# Varying a minibinder against a DUF2240 family protein

Target, a DUF2240 family protein from Methanocorpusculum parvum (possibly one domain of it): MSEREIAVCAPFRHRNAGQLRQVDLIFYYTQDKKWMSLDKAKKLIAVAEKTGLIKKEASGDYSLREDLREQKIPLGFRPTDEIFVIDESETLDILEKLLDEIADASKIGKKELAGEMERIRKQFDNLISPEAAVILLAKKYHAPYDNYKADLIKRIGE

Starting minibinder, 65 residues: PIDRFFAALDRLLELLRAPGESPAARRFLMGLMAGGFLKEVRAMSPEEQREYRRRLRERAEEIDR

The two are predicted to dock like this:
């Protein structure tokens, strides 16, 4: 269980609720616990949404990912700034989503597609990025990738 | 290392010259590949960085033709 997961689930556990308004989350982080500033609380909410820990519902409220609802909060827990850092393992979601699209279009399993992606990269002496390699696969199998372009650019720029 | 990178980029751009491929796709994938190489470029000398940018601009102009 990461520090981010603990920090994100804490307000939902405190209120014993599956959904909370943004203001409820901000109040918990800034006033109830005084863990962080207003700006950092907003940043944590954005990171939590981007990494799939919470989801914004049509009502505007945020729902907690179901497997986090039973998480216990360690006594004396206080998050560090590491909770704001999104690492490589978390950006693999965009590549996995695009691989899912390709698998659906091609009728080829993701394991075989990952192998083909590696062969493409070797053909370019591993100088082609994983982001570019997966686009080449999408083009080969006529899978749509336009919805992923912005996220792929952000992934490289990080 | 710059020569190896551009050899690979030129192979990529040649793959993307196939009938039905758009200049926009070539430009997009060139950008992704160039972005992925920036960390190595930033460790190079200023002369090498200028050469990298010059050669990259040349390919971008060729795509826009």
């Amino acid at each position: 269980m990461s520090e981010r997961e603990i920090a994100v689930c804490a307000p939902f556990r405190h209120r014993n609720a599956g959904q909370l308004r943004q203001v409820d989350l901000i109040f918990y982080y800034t006033q109830d616990k005084k863990w962080m500033s207003l700006d950092k609380a907003k940043k944590l909410i954005a990171v939590a949404e981007k990494t799939g820990l919470i989801k914004k519902e049509a009502s505007g409220d945020y729902s907690l990912r179901e497997d986090l609802r039973e998480q216990k909060i360690p006594l004396g827990f206080r998050p560090t700034d590491e909770i704001f850092v999104i690492d490589e393992s978390e950006t693999l979601d965009i590549l996995e989503k695009l691989l899912d699209e390709i698998a659906d279009a091609s009728k080829i399993g993701k394991k075989e597609l990952a192998g083909e992606m590696e062969r493409i990269r070797k053909q370019f002496d591993n100088l082609i990025s994983p982001e570019a390699a997966v686009i080449l696969l999408a083009k080969k199998y006529h899978a749509p990738y336009d919805n992923y372009k912005a996220d792929l650019i952000k992934r490289i720029g990080e | 290392p710059i020569d190896r990178f551009f050899a690979a980029l030129d192979r990529l751009l040649e793959l993307l010259r196939a009938p039905g491929e758009s200049p926009a796709a070539r430009r997009f994938l060139m950008g992704l590949m160039a972005g992925g190489f920036l960390k190595e470029v930033r460790a190079m000398s200023p002369e090498e960085q200028r050469e990298y940018r010059r050669r990259l601009r040349e390919r971008a102009e060729e795509i826009d033709r």

The target site comprised a loop (Asp125, Leu127, Ile128, Ser129), a largely hydrophobic helical surface (Phe124, Ala132, Ile135, Leu136, Leu152, Ile153, Ile156) and polar neighbors including Gln123, Lys139, Tyr145 and Lys149. The binder approached with two helices and served as the first working design. Below, residues numbered above 120 belong to the target, and all others to the binder.

All structures were computed, and every change in binding is a prediction rather than a measurement.

## 1. Leu15Gln

With Leu15Gln, the modelled interface improved greatly. Leucine, in the binder's first helix, had packed against target Phe124, whereas glutamine only grazed Phe124 and Gln123. These contacts did not explain the gain, though leucine may have been poorly suited to this spot. The variant became the working design.

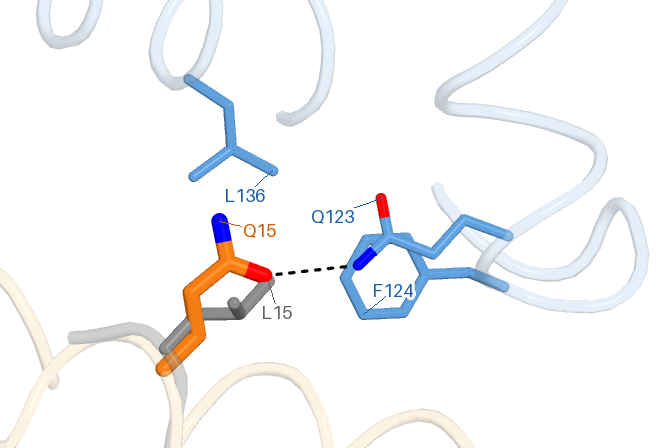
Leu15Gln beside target Gln123, Phe124 and Leu136, with the old side chain in gray, the new in orange and target residues in blue. In every panel, a dashed line is a polar contact in that particular model; the text goes by what most predictions agree on, which may be fewer bonds.

## 2. Ile2Leu/Ala25Glu

Ile2Leu/Ala25Glu was predicted to bind better. Position 2 had no lasting target contact with either residue. In the second helix, Ala25 had merely brushed Lys139, while Glu25 formed a salt bridge with Lys149 and both packed against and hydrogen-bonded to Tyr145. An acid near lysines seemed the likelier contributor, although it was not tested alone. Both replacements were kept.

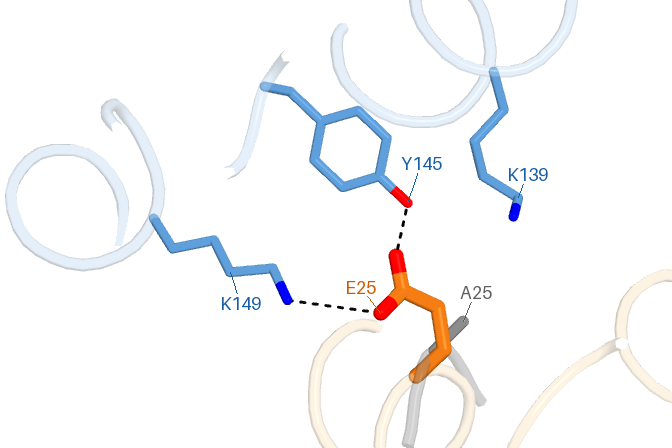
Ala25Glu with target Lys139, Tyr145 and Lys149.

## 3. Glu25Ala/Gly36Ser

The predicted effect of Glu25Ala/Gly36Ser was negative. Alanine gave up the bonds to Tyr145 and Lys149. Ser36, in the second helix, packed on Ile156, which glycine had hardly reached, but Leu32 lost its backbone hydrogen bond to Ser129 and Met33 its packing on Ile128. Either replacement could have been responsible, and neither was retained.

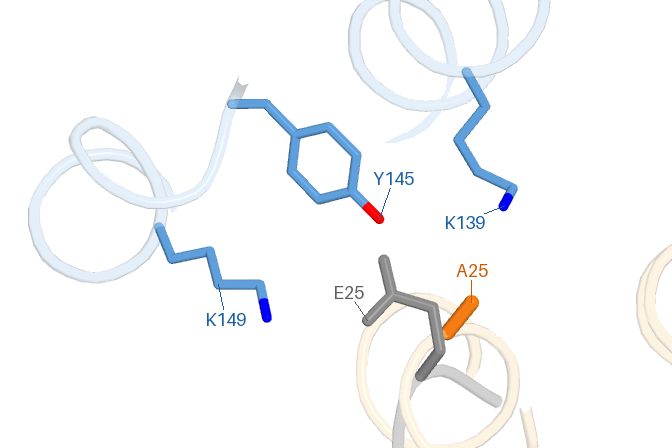
Glu25Ala with target Lys139, Tyr145 and Lys149.

## 4. Leu29Val/Ala43Arg

Leu29Val/Ala43Arg was predicted to be advantageous. Leu29, in the second helix, had packed on Ala132 and Ile135, which the shorter valine only skimmed. Position 43 stayed clear of the target. Elsewhere, Gln15 gained a hydrogen bond to Gln123 and Leu16 packed on Lys139, suggesting that the helices had settled differently. The pair entered the working design.

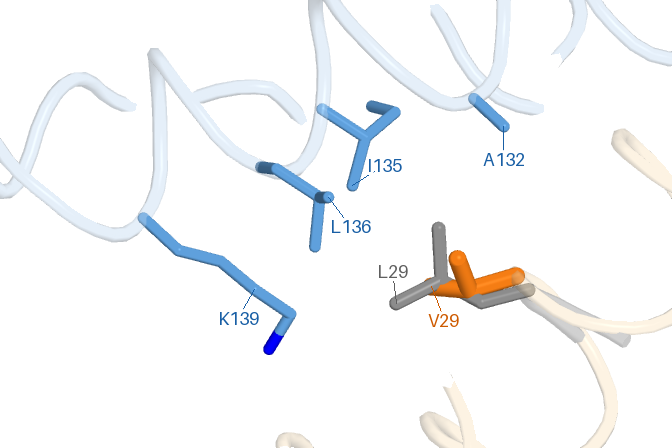
Leu29Val facing target Ala132, Ile135, Leu136 and Lys139.

## 5. Gln15Glu/Val29Leu

On introducing Gln15Glu/Val29Leu, the modelled interface deteriorated. Glu15 preserved the hydrogen bond to Gln123, and Leu29 again packed on Ala132 and Ile135, while Leu16 lost its packing on Lys139. The result fitted a preference for valine at 29, but the new charge at 15 might also have mattered. Gln15 and Val29 stayed.

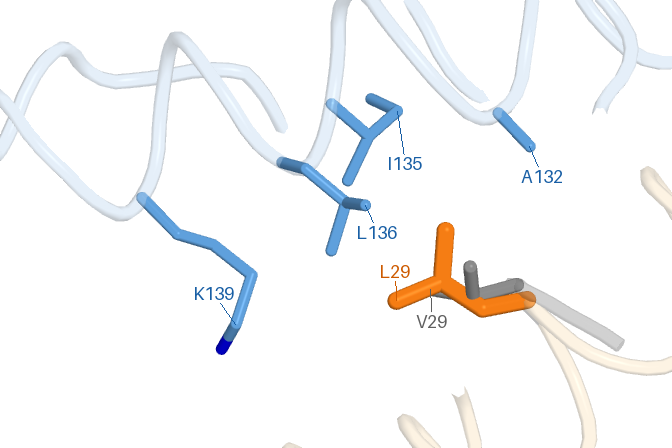
Val29Leu facing target Ala132, Ile135, Leu136 and Lys139.

## 6. Phe5Leu/Arg11His

Phe5Leu/Arg11His was predicted to bind far worse, and the binder could no longer be placed reliably. In the first helix, Phe5 had lightly touched Leu127, and Arg11 had formed a salt bridge with Asp125. Histidine, shorter and mostly neutral, probably could not maintain that bridge, though its effect was not isolated. Both were discarded.

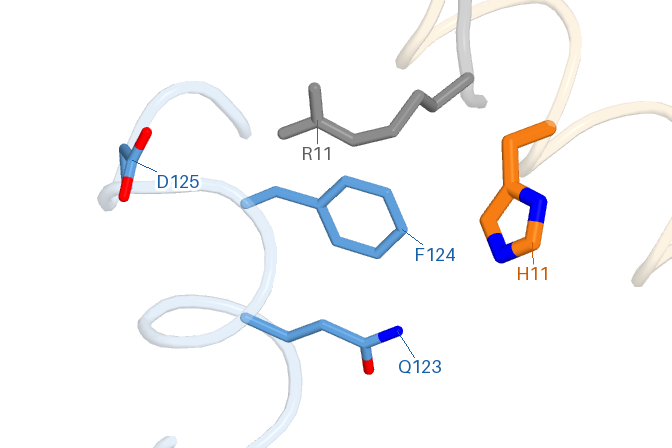
Arg11His near target Gln123, Phe124 and Asp125.

## 7. Pro1Met/Pro19Ser

The modelled interface improved with Pro1Met/Pro19Ser. Neither proline had a steady target contact; afterwards, Met1 grazed Leu127 and Ser19, in the first helix, remained out of contact.

Elsewhere, Glu21 packed on Lys139, and Glu25 gained a salt bridge to that lysine while losing its proximity to the like-charged Asp146. Packing of Leu16 on Lys139 and Phe37 on Leu127 was lost. The benefit may have come indirectly, through better charge pairing. Both replacements were carried forward.

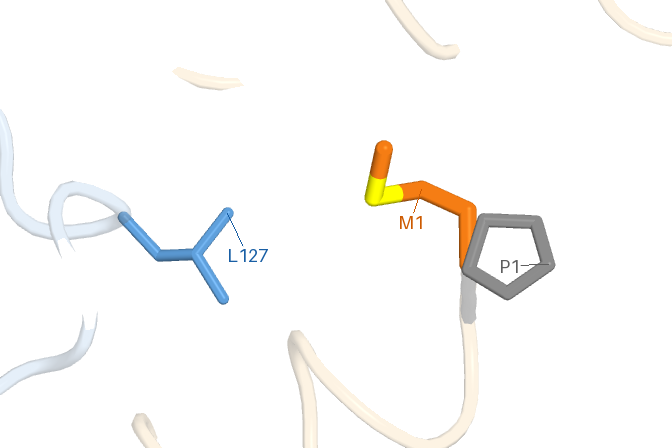
Pro1Met near target Leu127.

## 8. Met33Lys

Met33Lys was predicted to be severely damaging, leaving no dependable binding pose. Methionine had packed from the second helix against Leu127 and Ile128 in the target loop. Lysine is similarly long and flexible, but its charge was presumably costly against these hydrophobic side chains. Met33 remained.

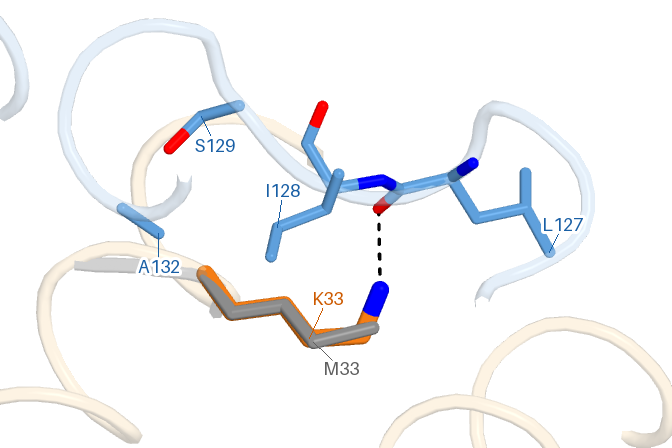
Met33Lys beside target Leu127, Ile128, Ser129 and Ala132.

## 9. Phe37Met

For Phe37Met, the predicted effect was negative. The second-helix phenylalanine had made slight contact with Leu127, whereas methionine made no steady contact, and Glu25 again lay near Asp146. The ring may have helped position the binder despite touching so little. The working design kept it.

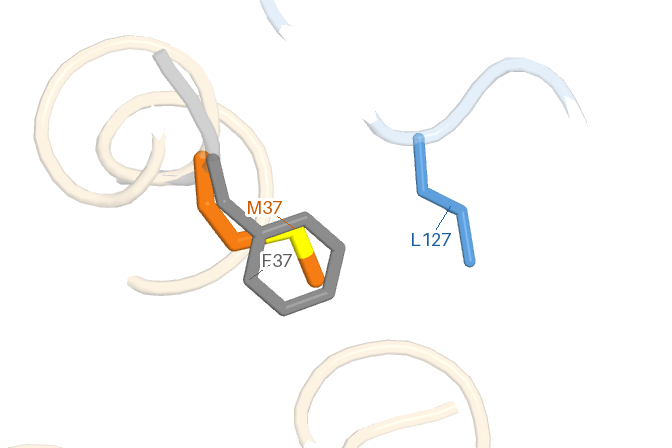
Phe37Met near target Leu127.

## 10. Leu32Asp

With Leu32Asp, the modelled interface deteriorated drastically, and no trustworthy pose emerged. Leu32, in the second helix, had packed among Glu131, Ala132, Ile135, Leu152, Ile153 and Ile156, with its backbone hydrogen-bonded to Ser129. Aspartate would put a charge into that mostly nonpolar pocket, next to an acid, which likely explained the loss. It was not adopted.

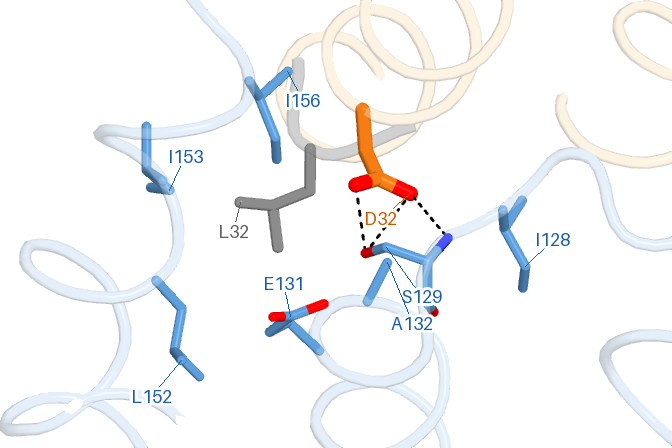
Leu32Asp among target Ile128, Ser129, Glu131, Ala132, Leu152, Ile153 and Ile156.

## 11. Gln15Ser

Gln15Ser was predicted to be tolerated, with essentially no change. Serine lost the hydrogen bond to Gln123 and made no other stable contact. That bond therefore appeared dispensable, and the earlier gain at this position probably owed more to removing leucine. The working design retained Gln15.

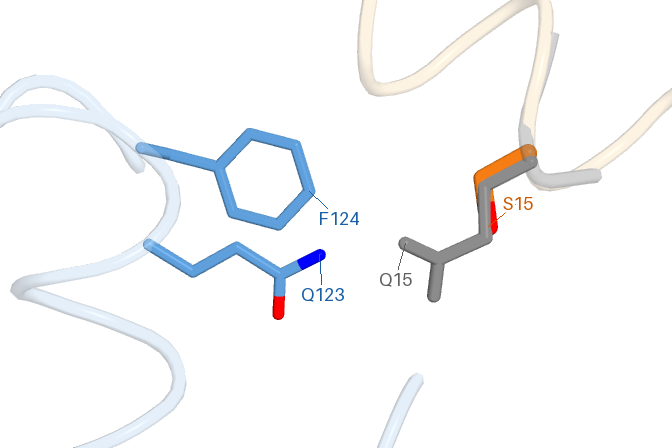
Gln15Ser beside target Gln123 and Phe124.

## 12. Leu32Val

The Leu32Val variant was predicted to bind worse. Valine kept the backbone bond to Ser129 and much of the packing, but no longer reached Leu152 or Ile153. New packing of Glu25 on Lys139 did not compensate. The pocket seemed to need length as well as hydrophobicity, and Leu32 stayed.

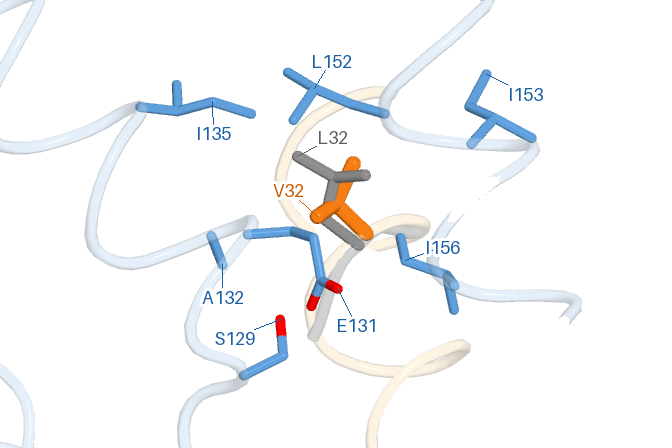
Leu32Val among target Ser129, Glu131, Ala132, Ile135, Leu152, Ile153 and Ile156.

## 13. Met33His

Met33His had a strongly negative predicted effect. Histidine held on to Ile128 but lost Leu127, although binder Leu12 gained packing on Ile128. A rigid, polar ring was presumably a poor match for this nonpolar part of the loop. The variant was set aside.

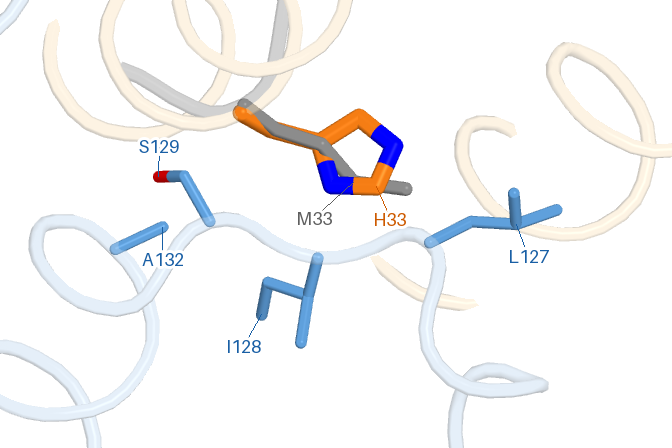
Met33His beside target Leu127, Ile128, Ser129 and Ala132.

## 14. Met1Val/Leu32Thr

Met1Val/Leu32Thr was predicted to be highly damaging. Val1 packed on Leu127 more fully than methionine had, and Phe37 also gained packing there. Thr32 retained Ala132, Ile135 and Leu152 but lost Glu131, Ile153, Ile156 and the backbone bond to Ser129. Given the other results at 32, the short, polar threonine was the likelier cause. Neither replacement was kept.

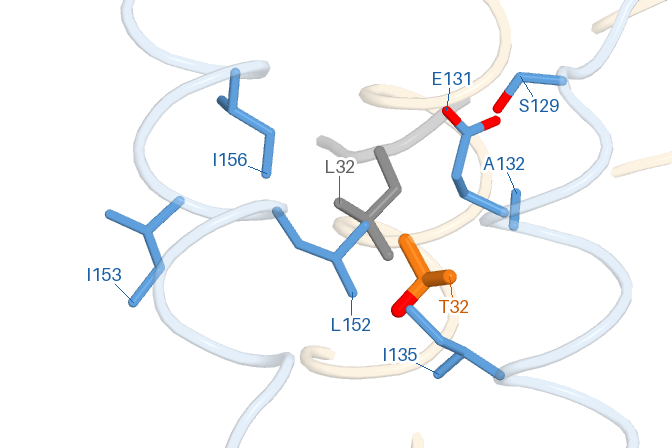
Leu32Thr among target Ser129, Glu131, Ala132, Ile135, Leu152, Ile153 and Ile156.

## 15. Met33Phe/Gly36Ala

The modelled interface deteriorated with Met33Phe/Gly36Ala. Phenylalanine preserved packing on Leu127 and Ile128, and alanine, like glycine, only brushed Ser129 and Ile156. However, Leu32 lost contact with Ile156. Extra bulk at either position may have nudged the helix out of place. The working design was unchanged.

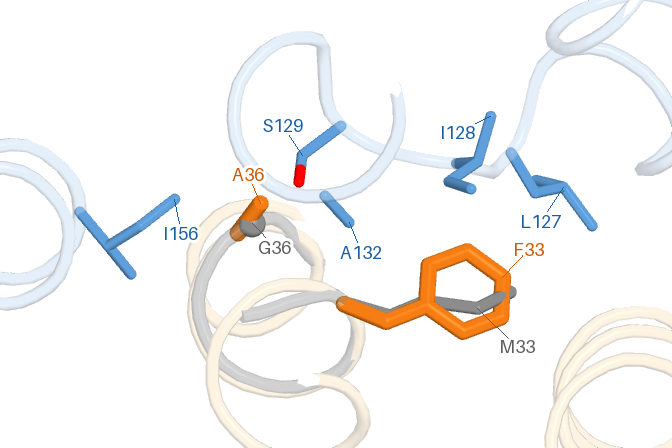
Met33Phe/Gly36Ala with target Leu127, Ile128, Ser129, Ala132 and Ile156.

## 16. Glu25Pro/Phe37Lys

Glu25Pro/Phe37Lys was predicted to bind much worse, and its placement was too uncertain to assign contacts. Proline removed the carboxylate that had engaged Lys139, Lys149 and Tyr145, and might have distorted the helix. Lysine put a charge where Phe37 had grazed Leu127. Their effects could not be separated, and both were dropped.

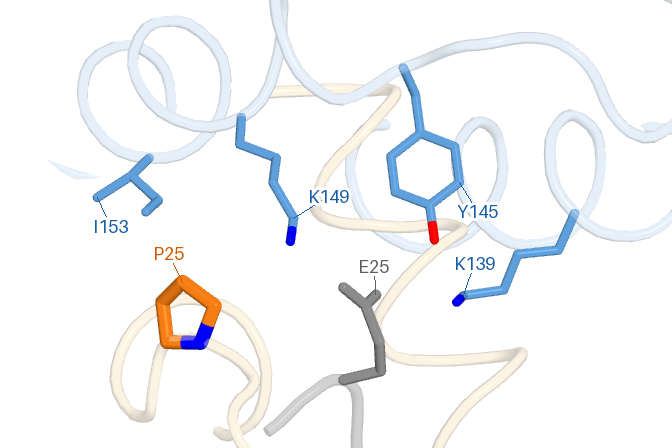
Glu25Pro, with the variant laid onto the earlier design's pose, near target Lys139, Tyr145, Lys149 and Ile153.

## 17. Gly36Trp/Phe37Leu

The predicted effect of Gly36Trp/Phe37Leu was sharply negative. Unlike glycine, Trp36 packed along Leu127, Ile128, Ser129 and Pro130, while Leu37 lost the light touch on Leu127. Leu12, Leu16 and Met33 gained packing on Ile128, Lys139 and Ala132, respectively. Yet Met33 left Leu127, and the Gln15–Gln123 and Leu32–Ser129 hydrogen bonds disappeared. Tryptophan may have forced a poorer fit, though losing Phe37 could also have contributed. The pair was rejected.

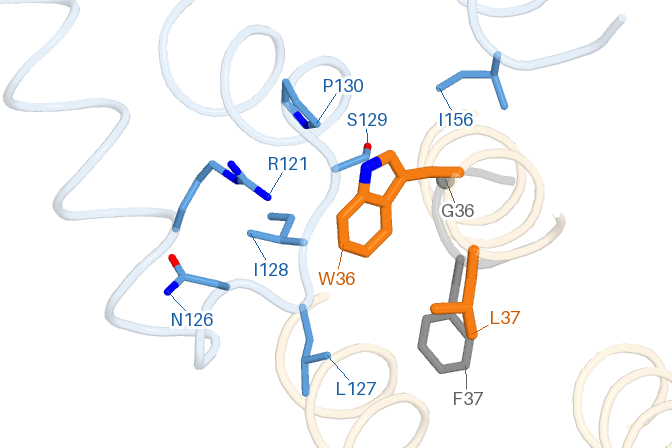
Gly36Trp/Phe37Leu along target Leu127, Ile128, Ser129 and Pro130, with Ile156 also drawn.

## The resulting design

The best design was variant 7, carrying Pro1Met/Ile2Leu/Leu15Gln/Pro19Ser/Ala25Glu/Leu29Val/Ala43Arg. It was predicted to bind far better than the starting binder, with a confidently modelled interface.

Final sequence: MLDRFFAALDRLLEQLRASGESPAERRFVMGLMAGGFLKEVRRMSPEEQREYRRRLRERAEEIDR

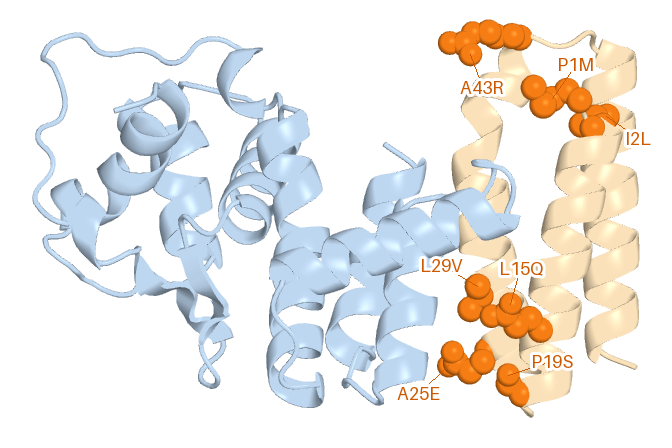
The whole final complex, with the target pale blue, the binder pale orange and side chains that differ from the start as orange spheres.

## What this target wants from a binder

The predictions favored a closely fitted hydrophobic center: leucine at binder position 32, long enough to reach target Leu152 and Ile153, and flexible, nonpolar methionine at 33 against Leu127 and Ile128. Binder Ala8, Leu12 and Phe28 supplied further packing but were never varied.

Around that center, they favored complementary charges: Glu25 against target Lys139, Lys149 and Tyr145, and Arg11 against Asp125, although both were varied only alongside other positions. The unvaried Glu21 also paired with Lys139. Position 15 did best with a neutral polar residue, and 37 with phenylalanine. Valine at 29 and glycine at 36 were preferred on evidence from paired replacements only.

The models argued against charged or polar side chains at 32 and 33, shortening at 32, leucine at 15 and, more tentatively, added bulk at 36. Extra contacts did not reliably improve predicted binding when the central packing was disturbed.